Researcher: The target is the Streptococcus HTH-type transcriptional regulator PuuR: MEANQLQKYIAERIRECRKEQNLSQEQLSNQAGLGVKAIQNIENMKYDFKIHTLERVLTALGMTVEDFFNFPLSNNSVPITTLIDNISDLSHTKKLKIISLFNEIVKNID

The starting antibody Fv is: VH: QITLKESGPTLVKPTQTLTLTCTVSGFSVRFFQVHWIRQPPGKALEWLGVIFFFEIKFYNAAFMSRLTITKDNSKNQVVLTMNNMDPVDTATYYCARQGLKSKSFAYWGQGTLVTVSS VL: DIQMTQSPSSLSASVGDRVTITCKASQDIGNKLAWYQQKPGKAPKLLIYDTSKLQTGVPDRFSGSGYGTDFTFTISSLQPEDIATYFCQQSRNYIWTFGQGTKLEIK

Folding the sequences together gives this model.
């Protein structure tokens, strides 16, 4: 996954989750303890943001990393062979997107 | 407003393939999972399967040999395909979405009754 | 496969009564249990998720408790609009299974 493509994916996902909870960009910024335009800048991809910023946004949304990315994070929850079969059937481009996302999930430590 | 709506044939002959389409509004199937669930008349709900936003799929083992779930992000649609239909497959078919913070079905379509008979 | 067994299969009660429905899982599901209300001709409506958390817009007369294999759903004071079939549902391990339902009627 291109870095800009992952940032775009995250920005769009934040917008969708925020709207579903009936939060304005300013309301979510305040709840995350960020500057008043922070969510606006994130959703419009004004510049790169830090992983700590994403963590604050997820906390303000009341969502875990698993909730936000909607990806199995527990080995006991998913048969590993089923996951391998799903990944193997993807196009090369989609495999790269999954690998990039999975690496970001693993690296997203508080 | 989040909505889901099932569409497709209401009558299918035995051995034929069923294709149902779930059209959603108020969220993007690109970023959210969609489930298929059915309910035979007078019986319990049966979970059929789910497609995740990277096209990762999980199917109920009882149906996985004849069940396929796909999606089209540009049309905001999820498609259920079920081969070799039998009269016991007569049911109301629903598409549904989980809530943001749970694996429970917060949003349901109205359902569509599919009858399998000669 | 995790089987969900509800008790009773049907129930008749008066307005104002406390109603209790139980659900038993064939395996430990932690707290991954939900309760749904379904009225005739309608899709199920989620009432409670993660055993005891009330879905937005659901009246607080509905509650749930339990852990592991034994779960309880309670209506503290039955109202006329609560006539419906109620289902439990587990979501452990990316396999979703439902109980057979409990039909609730008003005397």
């Amino acid at each position: 996954m291109e870095a800009n493509q992952l940032q775009k994916y995250i920005a769009e996902r934040i917008r969708e989750c925020r709207k579903e909870q009936n939060l304005s960009q300013e309301q979510l910024s305040n709840q995350a303890g960020l500057g008043v335009k922070a969510i606006q800048n994130i959703e419009n991809m004004k510049y790169d943001f830090k992983i700590h910023t994403l963590e604050r946004v997820l906390t303000a949304l009341g969502m875990t990393v698993e909730d936000f990315f909607n990806f199995p994070l527990s080995n006991n929850s998913v048969p590993i062979t089923t996951l391998i079969d799903n990944i193997s059937d993807l196009s090369h481009t989609k495999k790269l997107k999954i690998i990039s996302l999975f690496n970001e999930i693993v690296k997203n430590i508080d | 407003q989040i909505t889901l709506k099932e569409s497709g044939p209401t009558l299918v002959k035995p051995t034929q393939t069923l294709t149902l389409t779930c059209t959603v509004s108020g969220f993007s199937v690109r970023f959210f999972q969609v489930h298929w669930i059915r309910q035979p008349p007078g019986k319990a709900l049966e979970w059929l399967g789910v497609i995740f936003f990277f096209e990762i799929k999980f199917y109920n083992a009882a149906f996985m040999s004849r069940l396929t779930i796909t999606k089209d992000n540009s049309k905001n649609q999820v498609v259920l395909t079920m081969n070799n239909m039998d009269p016991v497959d007569t049911a109301t078919y629903y598409c549904a979405r989980q809530g943001l913070k749970s694996k429970s079905f917060a949003y349901w379509g109205q359902g569509t009754l599919v009858t399998v008979s000669s | 496969d995790i089987q969900m067994t509800q008790s009773p299969s049907s129930l008749s009660a008066s307005v104002g009564d406390r109603v209790t429905i139980t659900c038993k899982a064939s395996q430990d599901i932690g707290n991954k249990l939900a309760w749904y209300q379904q009225k005739p001709g309608k899709a199920p409506k989620l009432l409670i998720y993660d055993t005891s958390k009330l879905q937005t817009g659901v009246p607080d007369r509905f509650s749930g408790s339990g852990y592991g294999t034994d779960f309880t759903f309670t209506i503290s004071s039955l109202q006329p609009e609560d006539i419906a079939t109620y289902f439990c549902q587990q979501s452990r391990n990316y396999i979703w299974t439902f109980g057979q339902g409990t039909k609730l009627e008003i005397k």

Where do they meet?

Modeller: Mainly along the target helix spanning Tyr9 to Gln21 and the stretch from Leu61 to Pro72. Every structure and outcome here is computed, not measured. Numbering is sequential along each chain, and antibody residues are marked heavy or light.

Researcher: Should heavy glutamate 55 to aspartate, with heavy glutamine 98 to leucine, go into affinity maturation?

Modeller: Optional; predicted binding seems unaffected. The shorter heavy Asp55 loses the salt bridge to target Lys94, while heavy 98 still only grazes target Asn70. The starting design stays.

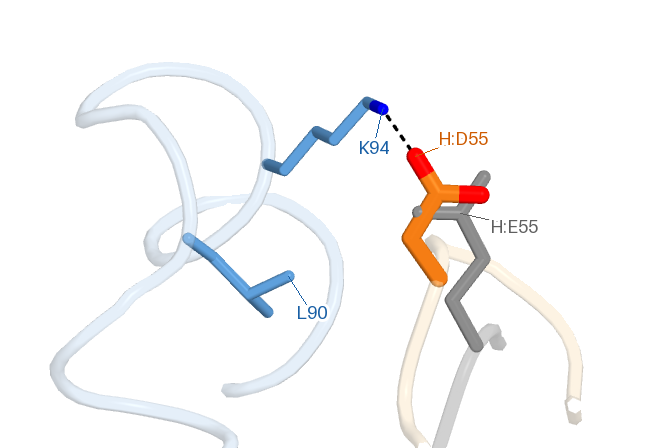
Heavy glutamate 55 to aspartate near target Leu90 and Lys94, with the old side chain gray, the new orange and the target blue. Each close-up shows one of several predicted models, with close polar atoms joined by dashes; the text follows the consensus of the predictions, so the two can differ.

Researcher: True or false: heavy phenylalanine 31 to tyrosine, with heavy serine 102 to glycine, would outperform the starting design.

Modeller: True in the prediction, and both are kept. Heavy Gly102 in CDR-H3 gains a backbone hydrogen bond to target Asp67, perhaps through added flexibility. Heavy Tyr31 preserves the packing against target Tyr9, Glu12 and Arg13.

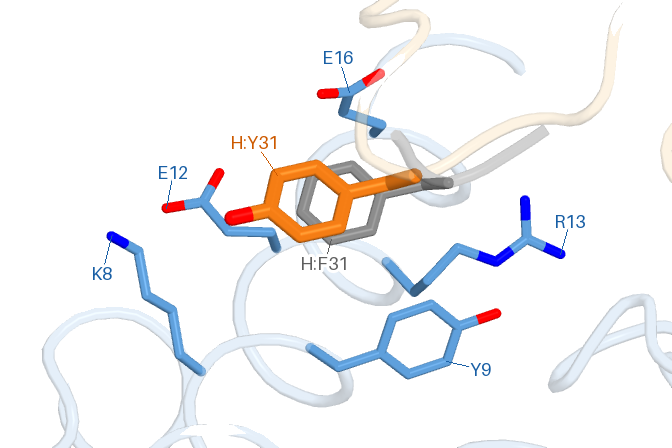
Heavy phenylalanine 31 to tyrosine beside target Tyr9, Glu12 and Arg13.

Researcher: Is heavy arginine 97 to tyrosine, with light tyrosine 94 to tryptophan, a predicted improvement?

Modeller: No, a large step backward, without a reliable pose. Heavy Arg97's salt bridge to target Glu20 becomes impossible, and light Trp94 may be too bulky beside target Phe71 and Pro72. Either could be responsible.

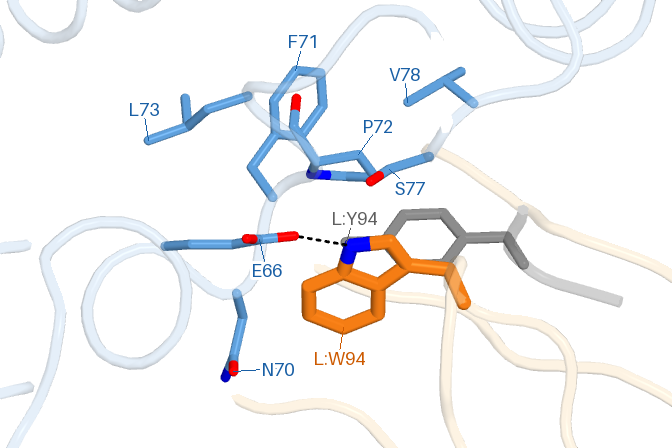
Light tyrosine 94 to tryptophan near target Phe71, Pro72 and Ser77.

Researcher: How does heavy phenylalanine 32 to tryptophan, with heavy lysine 101 to arginine, compare with the best design so far?

Modeller: It wins on predicted affinity, and both carry forward. Heavy Trp32 in CDR-H1 still lies against target Arg13 and Glu16, but also reaches Cys17 and hydrogen-bonds to Glu16, which phenylalanine's ring cannot do. Where lysine simply touched target Gly62, heavy Arg101 hydrogen-bonds to the target backbone at Leu61 and Gly62 and meets Asp67.

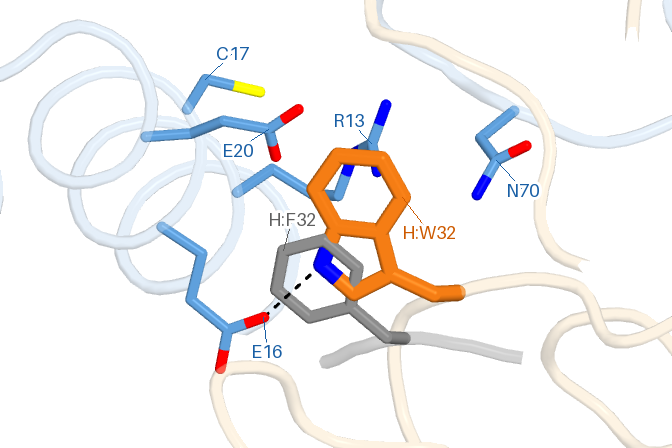
Heavy phenylalanine 32 to tryptophan beside target Arg13, Glu16 and Cys17.

Researcher: Is the candidate with heavy tyrosine 31 to phenylalanine and heavy leucine 100 to phenylalanine predicted to bind more strongly?

Modeller: No, it is predicted to bind far more weakly, and its placement is uncertain. Heavy Leu100 nestles among target Cys17, Glu20, Gln21 and Met63, where a rigid ring may not fit, though heavy 31 also loses its hydroxyl.

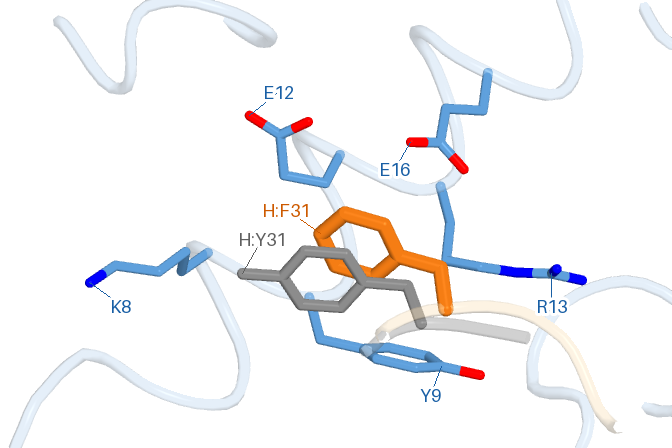
Heavy tyrosine 31 to phenylalanine, overlaid on the earlier pose, near target Tyr9 and Glu12.

Researcher: Should heavy isoleucine 56 to leucine and light arginine 92 to histidine go forward?

Modeller: Optional; modelled binding seems unchanged, so neither is kept. Heavy Leu56 turns a glancing contact with target Pro72 into packing on Pro72 and Asn86. Light 92 loses only a faint touch on target Asn76.

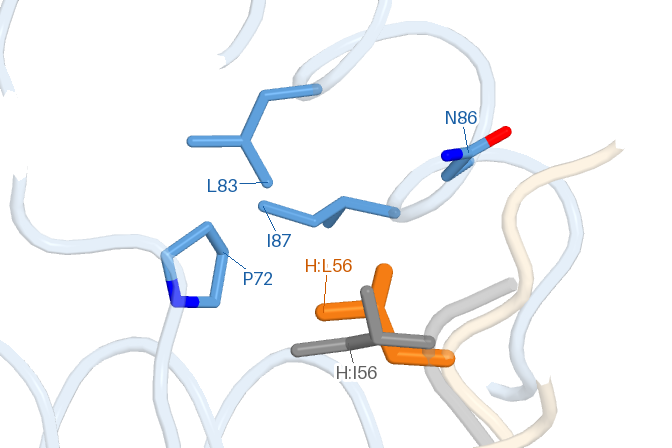
Heavy isoleucine 56 to leucine near target Pro72 and Asn86, with the old binder overlaid.

Researcher: True or false: heavy glutamine 33 to leucine, with light tyrosine 94 to isoleucine, would beat the best design so far.

Modeller: False; they are predicted to tie, and neither is kept. Heavy 33 trades its hydrogen bond to target Asn70 for packing. Light 94 lets go of target Pro72 but keeps Val78. Gains and losses elsewhere may cancel.

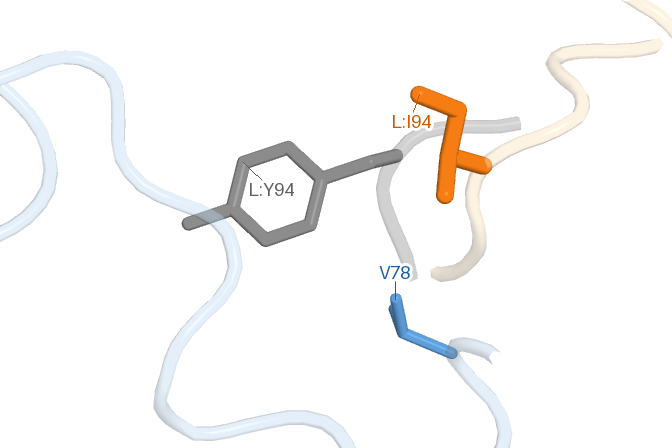
Light tyrosine 94 to isoleucine near target Val78, with the old binder overlaid.

Researcher: Is heavy glutamine 33 to tyrosine, with heavy tyrosine 107 to phenylalanine, an expected improvement?

Modeller: No, a step backward. Heavy Tyr33 hydrogen-bonds to target Tyr9 instead of Asn70. Heavy Phe107 still touches target Glu20 but lacks the hydroxyl that bonded to it, a plausible cost.

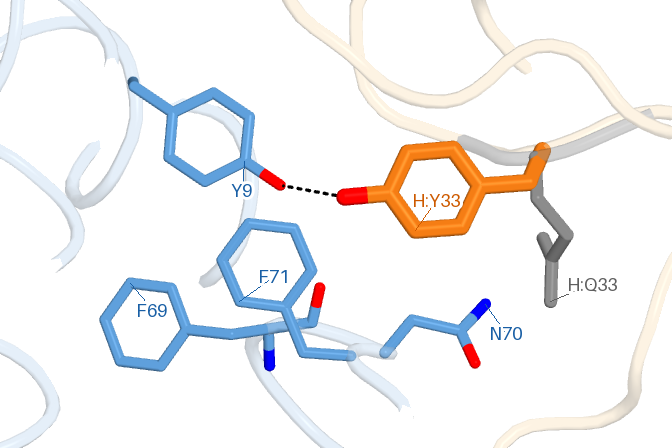
Heavy glutamine 33 to tyrosine near target Tyr9 and Asn70, with the old binder overlaid.

Researcher: How does heavy leucine 100 to asparagine, with heavy lysine 103 to threonine, compare?

Modeller: Its predicted affinity falls short. Heavy Asn100 gains hydrogen bonds to target Glu20 and Gln21 but loses Met63, suggesting that nonpolar packing matters more here. Heavy 103 has no lasting contact either way.

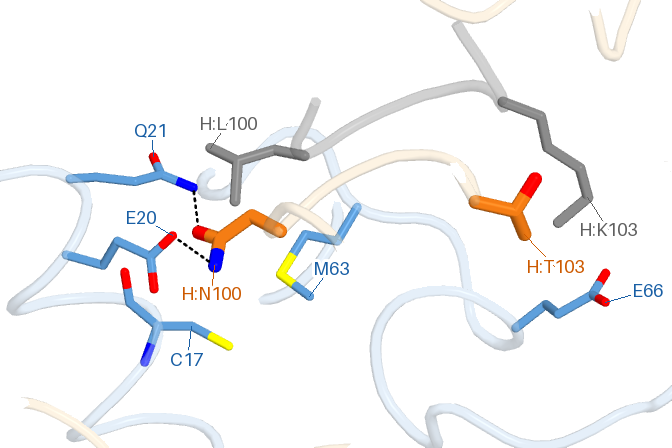
Heavy leucine 100 to asparagine and lysine 103 to threonine, with target Glu20, Gln21, Met63 and Glu66.

Researcher: Is heavy tryptophan 32 to phenylalanine, with heavy glycine 102 to serine, predicted to strengthen binding?

Modeller: No, computed binding is much weaker. Heavy 32 loses target Cys17 and the hydrogen bond to Glu16, while heavy 102 loses its backbone bond to target Asp67. Loosening both halves of the site may explain the large drop.

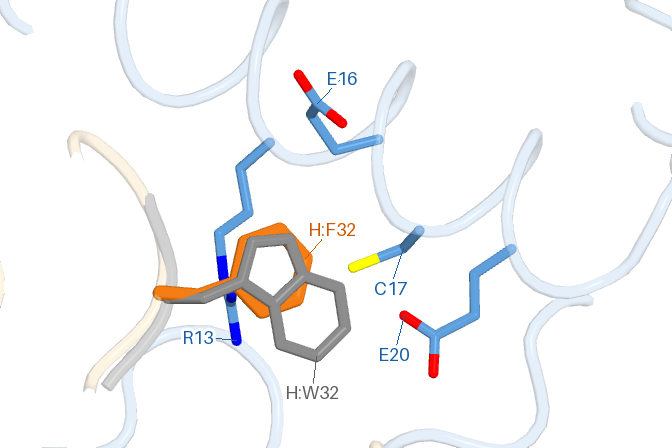
Heavy tryptophan 32 to phenylalanine near target Glu16 and Cys17, with the old binder overlaid.

Researcher: Should heavy phenylalanine 58 to valine and heavy arginine 101 to alanine go into maturation?

Modeller: No; they seem to undermine predicted binding. Heavy Ala101 cannot supply arginine's hydrogen bonds to the target backbone, and heavy Val58 touches target Val78 instead of Pro72.

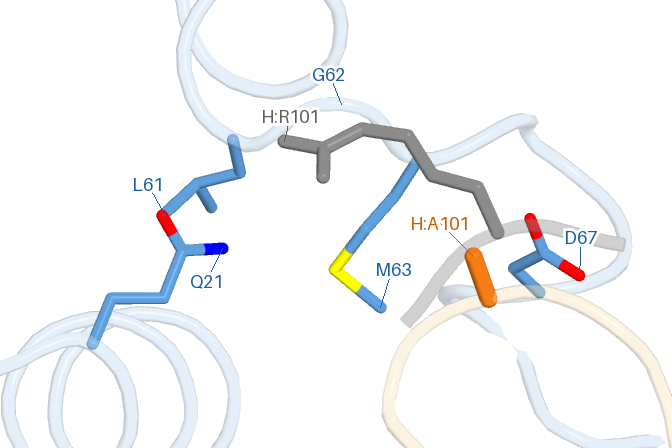
Heavy arginine 101 to alanine beside target Leu61, Gly62 and Asp67.

Researcher: True or false: heavy glutamine 33 to glutamate, with heavy phenylalanine 54 to proline, would outperform the best design so far.

Modeller: True, as modelled, and both are kept. Heavy Glu33 retains the hydrogen bond to target Asn70, heavy 54 gives up a marginal contact with target Gln5, and heavy Phe53 picks up target Met1. These small changes do not clearly explain the gain.

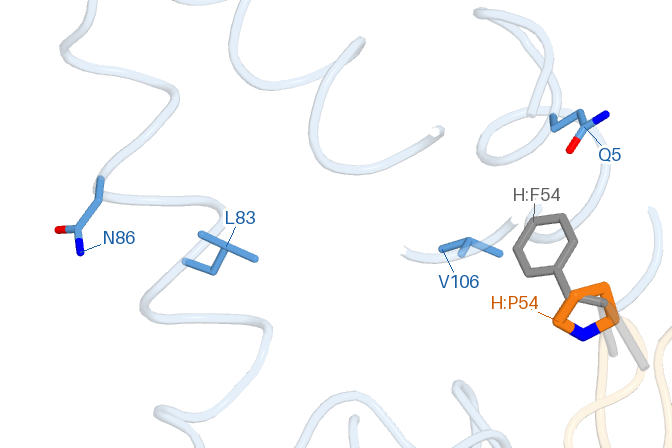
Heavy phenylalanine 54 to proline, with target Gln5, Leu83 and Asn86.

Researcher: Is heavy tryptophan 32 to phenylalanine, with heavy arginine 101 to threonine, a predicted improvement?

Modeller: No, a step backward. Heavy Phe32 again loses target Cys17 and the Glu16 hydrogen bond. Heavy Thr101 rests against target Met63 and Asp67 but seems too short for arginine's bonds to the backbone.

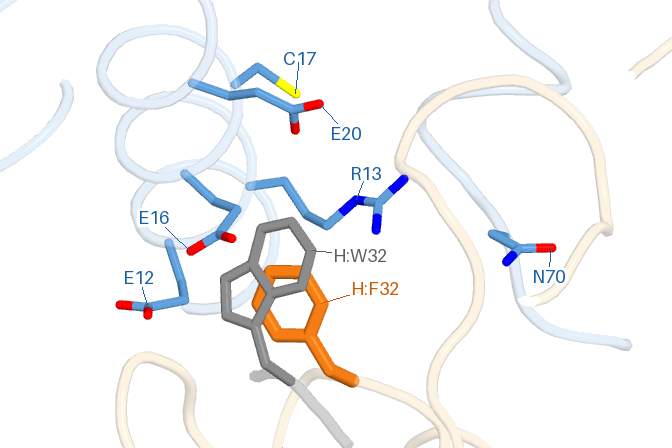
Heavy tryptophan 32 to phenylalanine beside target Arg13, Glu16 and Cys17.

Researcher: How does heavy tryptophan 32 to tyrosine, with heavy arginine 101 to histidine, compare?

Modeller: It falls far short in predicted affinity. Heavy Tyr32 hydrogen-bonds to target Arg13 instead of Glu16, and heavy His101 to target Asp67 instead of Leu61 and Gly62. Heavy Tyr31 also loses target Arg13. Apparently the choice of bonding partner matters.

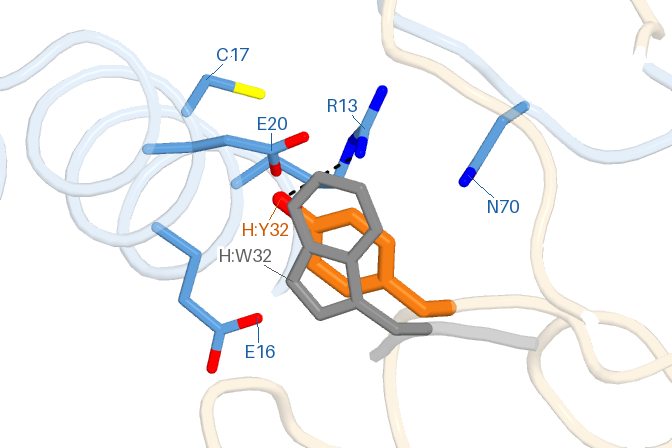
Heavy tryptophan 32 to tyrosine beside target Arg13 and Glu16.

Researcher: Is the candidate with heavy tryptophan 32 to serine and heavy proline 54 to arginine expected to bind more strongly?

Modeller: No, more weakly in the prediction. The small heavy Ser32 holds none of tryptophan's contacts, and heavy Arg54 only brushes target Gln5 and Leu73. The antibody shifts, bringing heavy Arg97 near target Arg13, where like charges may repel.

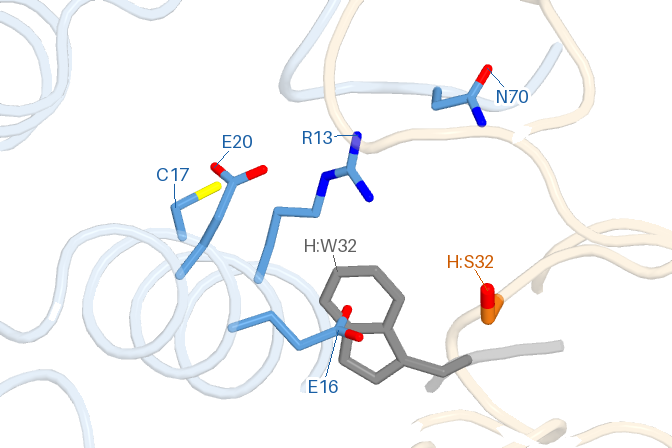
Heavy tryptophan 32 to serine, with target Arg13, Glu16 and Cys17.

Researcher: Should heavy glutamate 55 to leucine and light lysine 32 to arginine go forward?

Modeller: No; they seem to weaken modelled binding. Neither position had a stable contact, and light Arg32 now forms a salt bridge with target Glu66. The pose moves, but the contacts leave the loss unexplained.

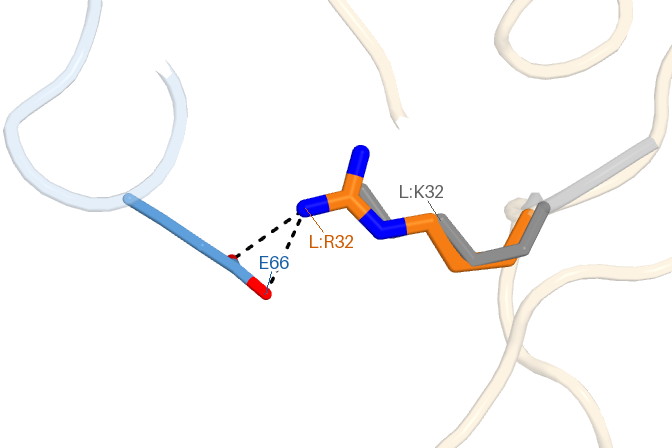
Light lysine 32 to arginine beside target Glu66.

Researcher: True or false: heavy tyrosine 31 to phenylalanine, with heavy tryptophan 32 to phenylalanine, would beat the best design so far.

Modeller: False; it is predicted to underperform. Both rings keep their packing partners, but the hydrogen bonds from heavy 31's backbone to target Arg13 and from heavy 32 to target Glu16 disappear. Packing alone seems insufficient.

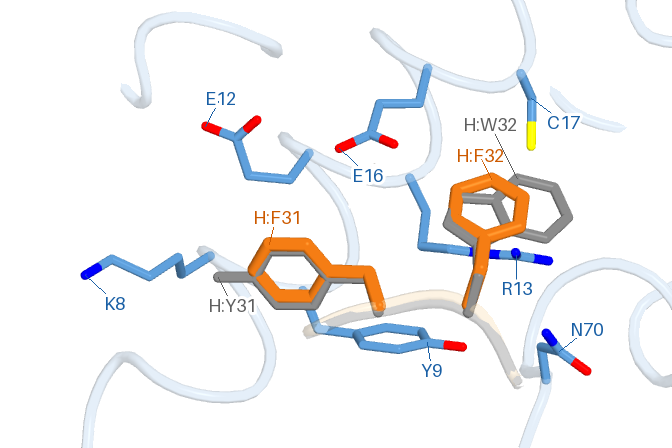
Heavy tyrosine 31 and tryptophan 32, each to phenylalanine, near target Arg13 and Glu16, with the old binder overlaid.

Researcher: Which design is best overall?

Modeller: The one that gains heavy Tyr31, Trp32, Glu33, Pro54, Arg101 and Gly102. It is predicted to be far better than the start, with a confidently modelled interface: VH: QITLKESGPTLVKPTQTLTLTCTVSGFSVRYWEVHWIRQPPGKALEWLGVIFFPEIKFYNAAFMSRLTITKDNSKNQVVLTMNNMDPVDTATYYCARQGLRGKSFAYWGQGTLVTVSS VL: DIQMTQSPSSLSASVGDRVTITCKASQDIGNKLAWYQQKPGKAPKLLIYDTSKLQTGVPDRFSGSGYGTDFTFTISSLQPEDIATYFCQQSRNYIWTFGQGTKLEIK

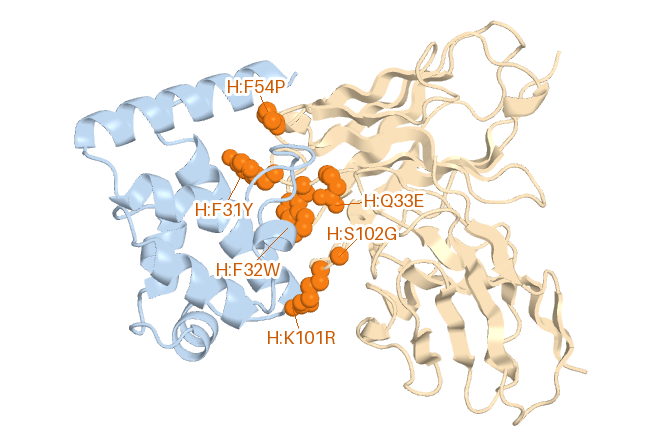
The final complex, with the target pale blue, the binder pale orange and side chains that differ from the start as orange spheres.

Researcher: What does this target want from a binder?

Modeller: Replacements come in pairs, so individual roles are inferences. Along the target helix, the predictions favor heavy Tyr31 and Trp32, the latter a large ring that also donates a hydrogen bond to target Glu16. They favor nonpolar heavy Leu100 by target Cys17 and Met63, with positive heavy Arg97 and the heavy Tyr107 hydroxyl holding target Glu20.

Across the site, they favor a long donor, heavy Arg101, for the target backbone at Leu61 and Gly62, and heavy Gly102 beside target Asp67. Heavy Glu33 and Pro54 are favored as a pair. They argue against shrinking heavy 32 or 101, making heavy 100 aromatic or polar, and assuming that any new hydrogen bond or salt bridge helps.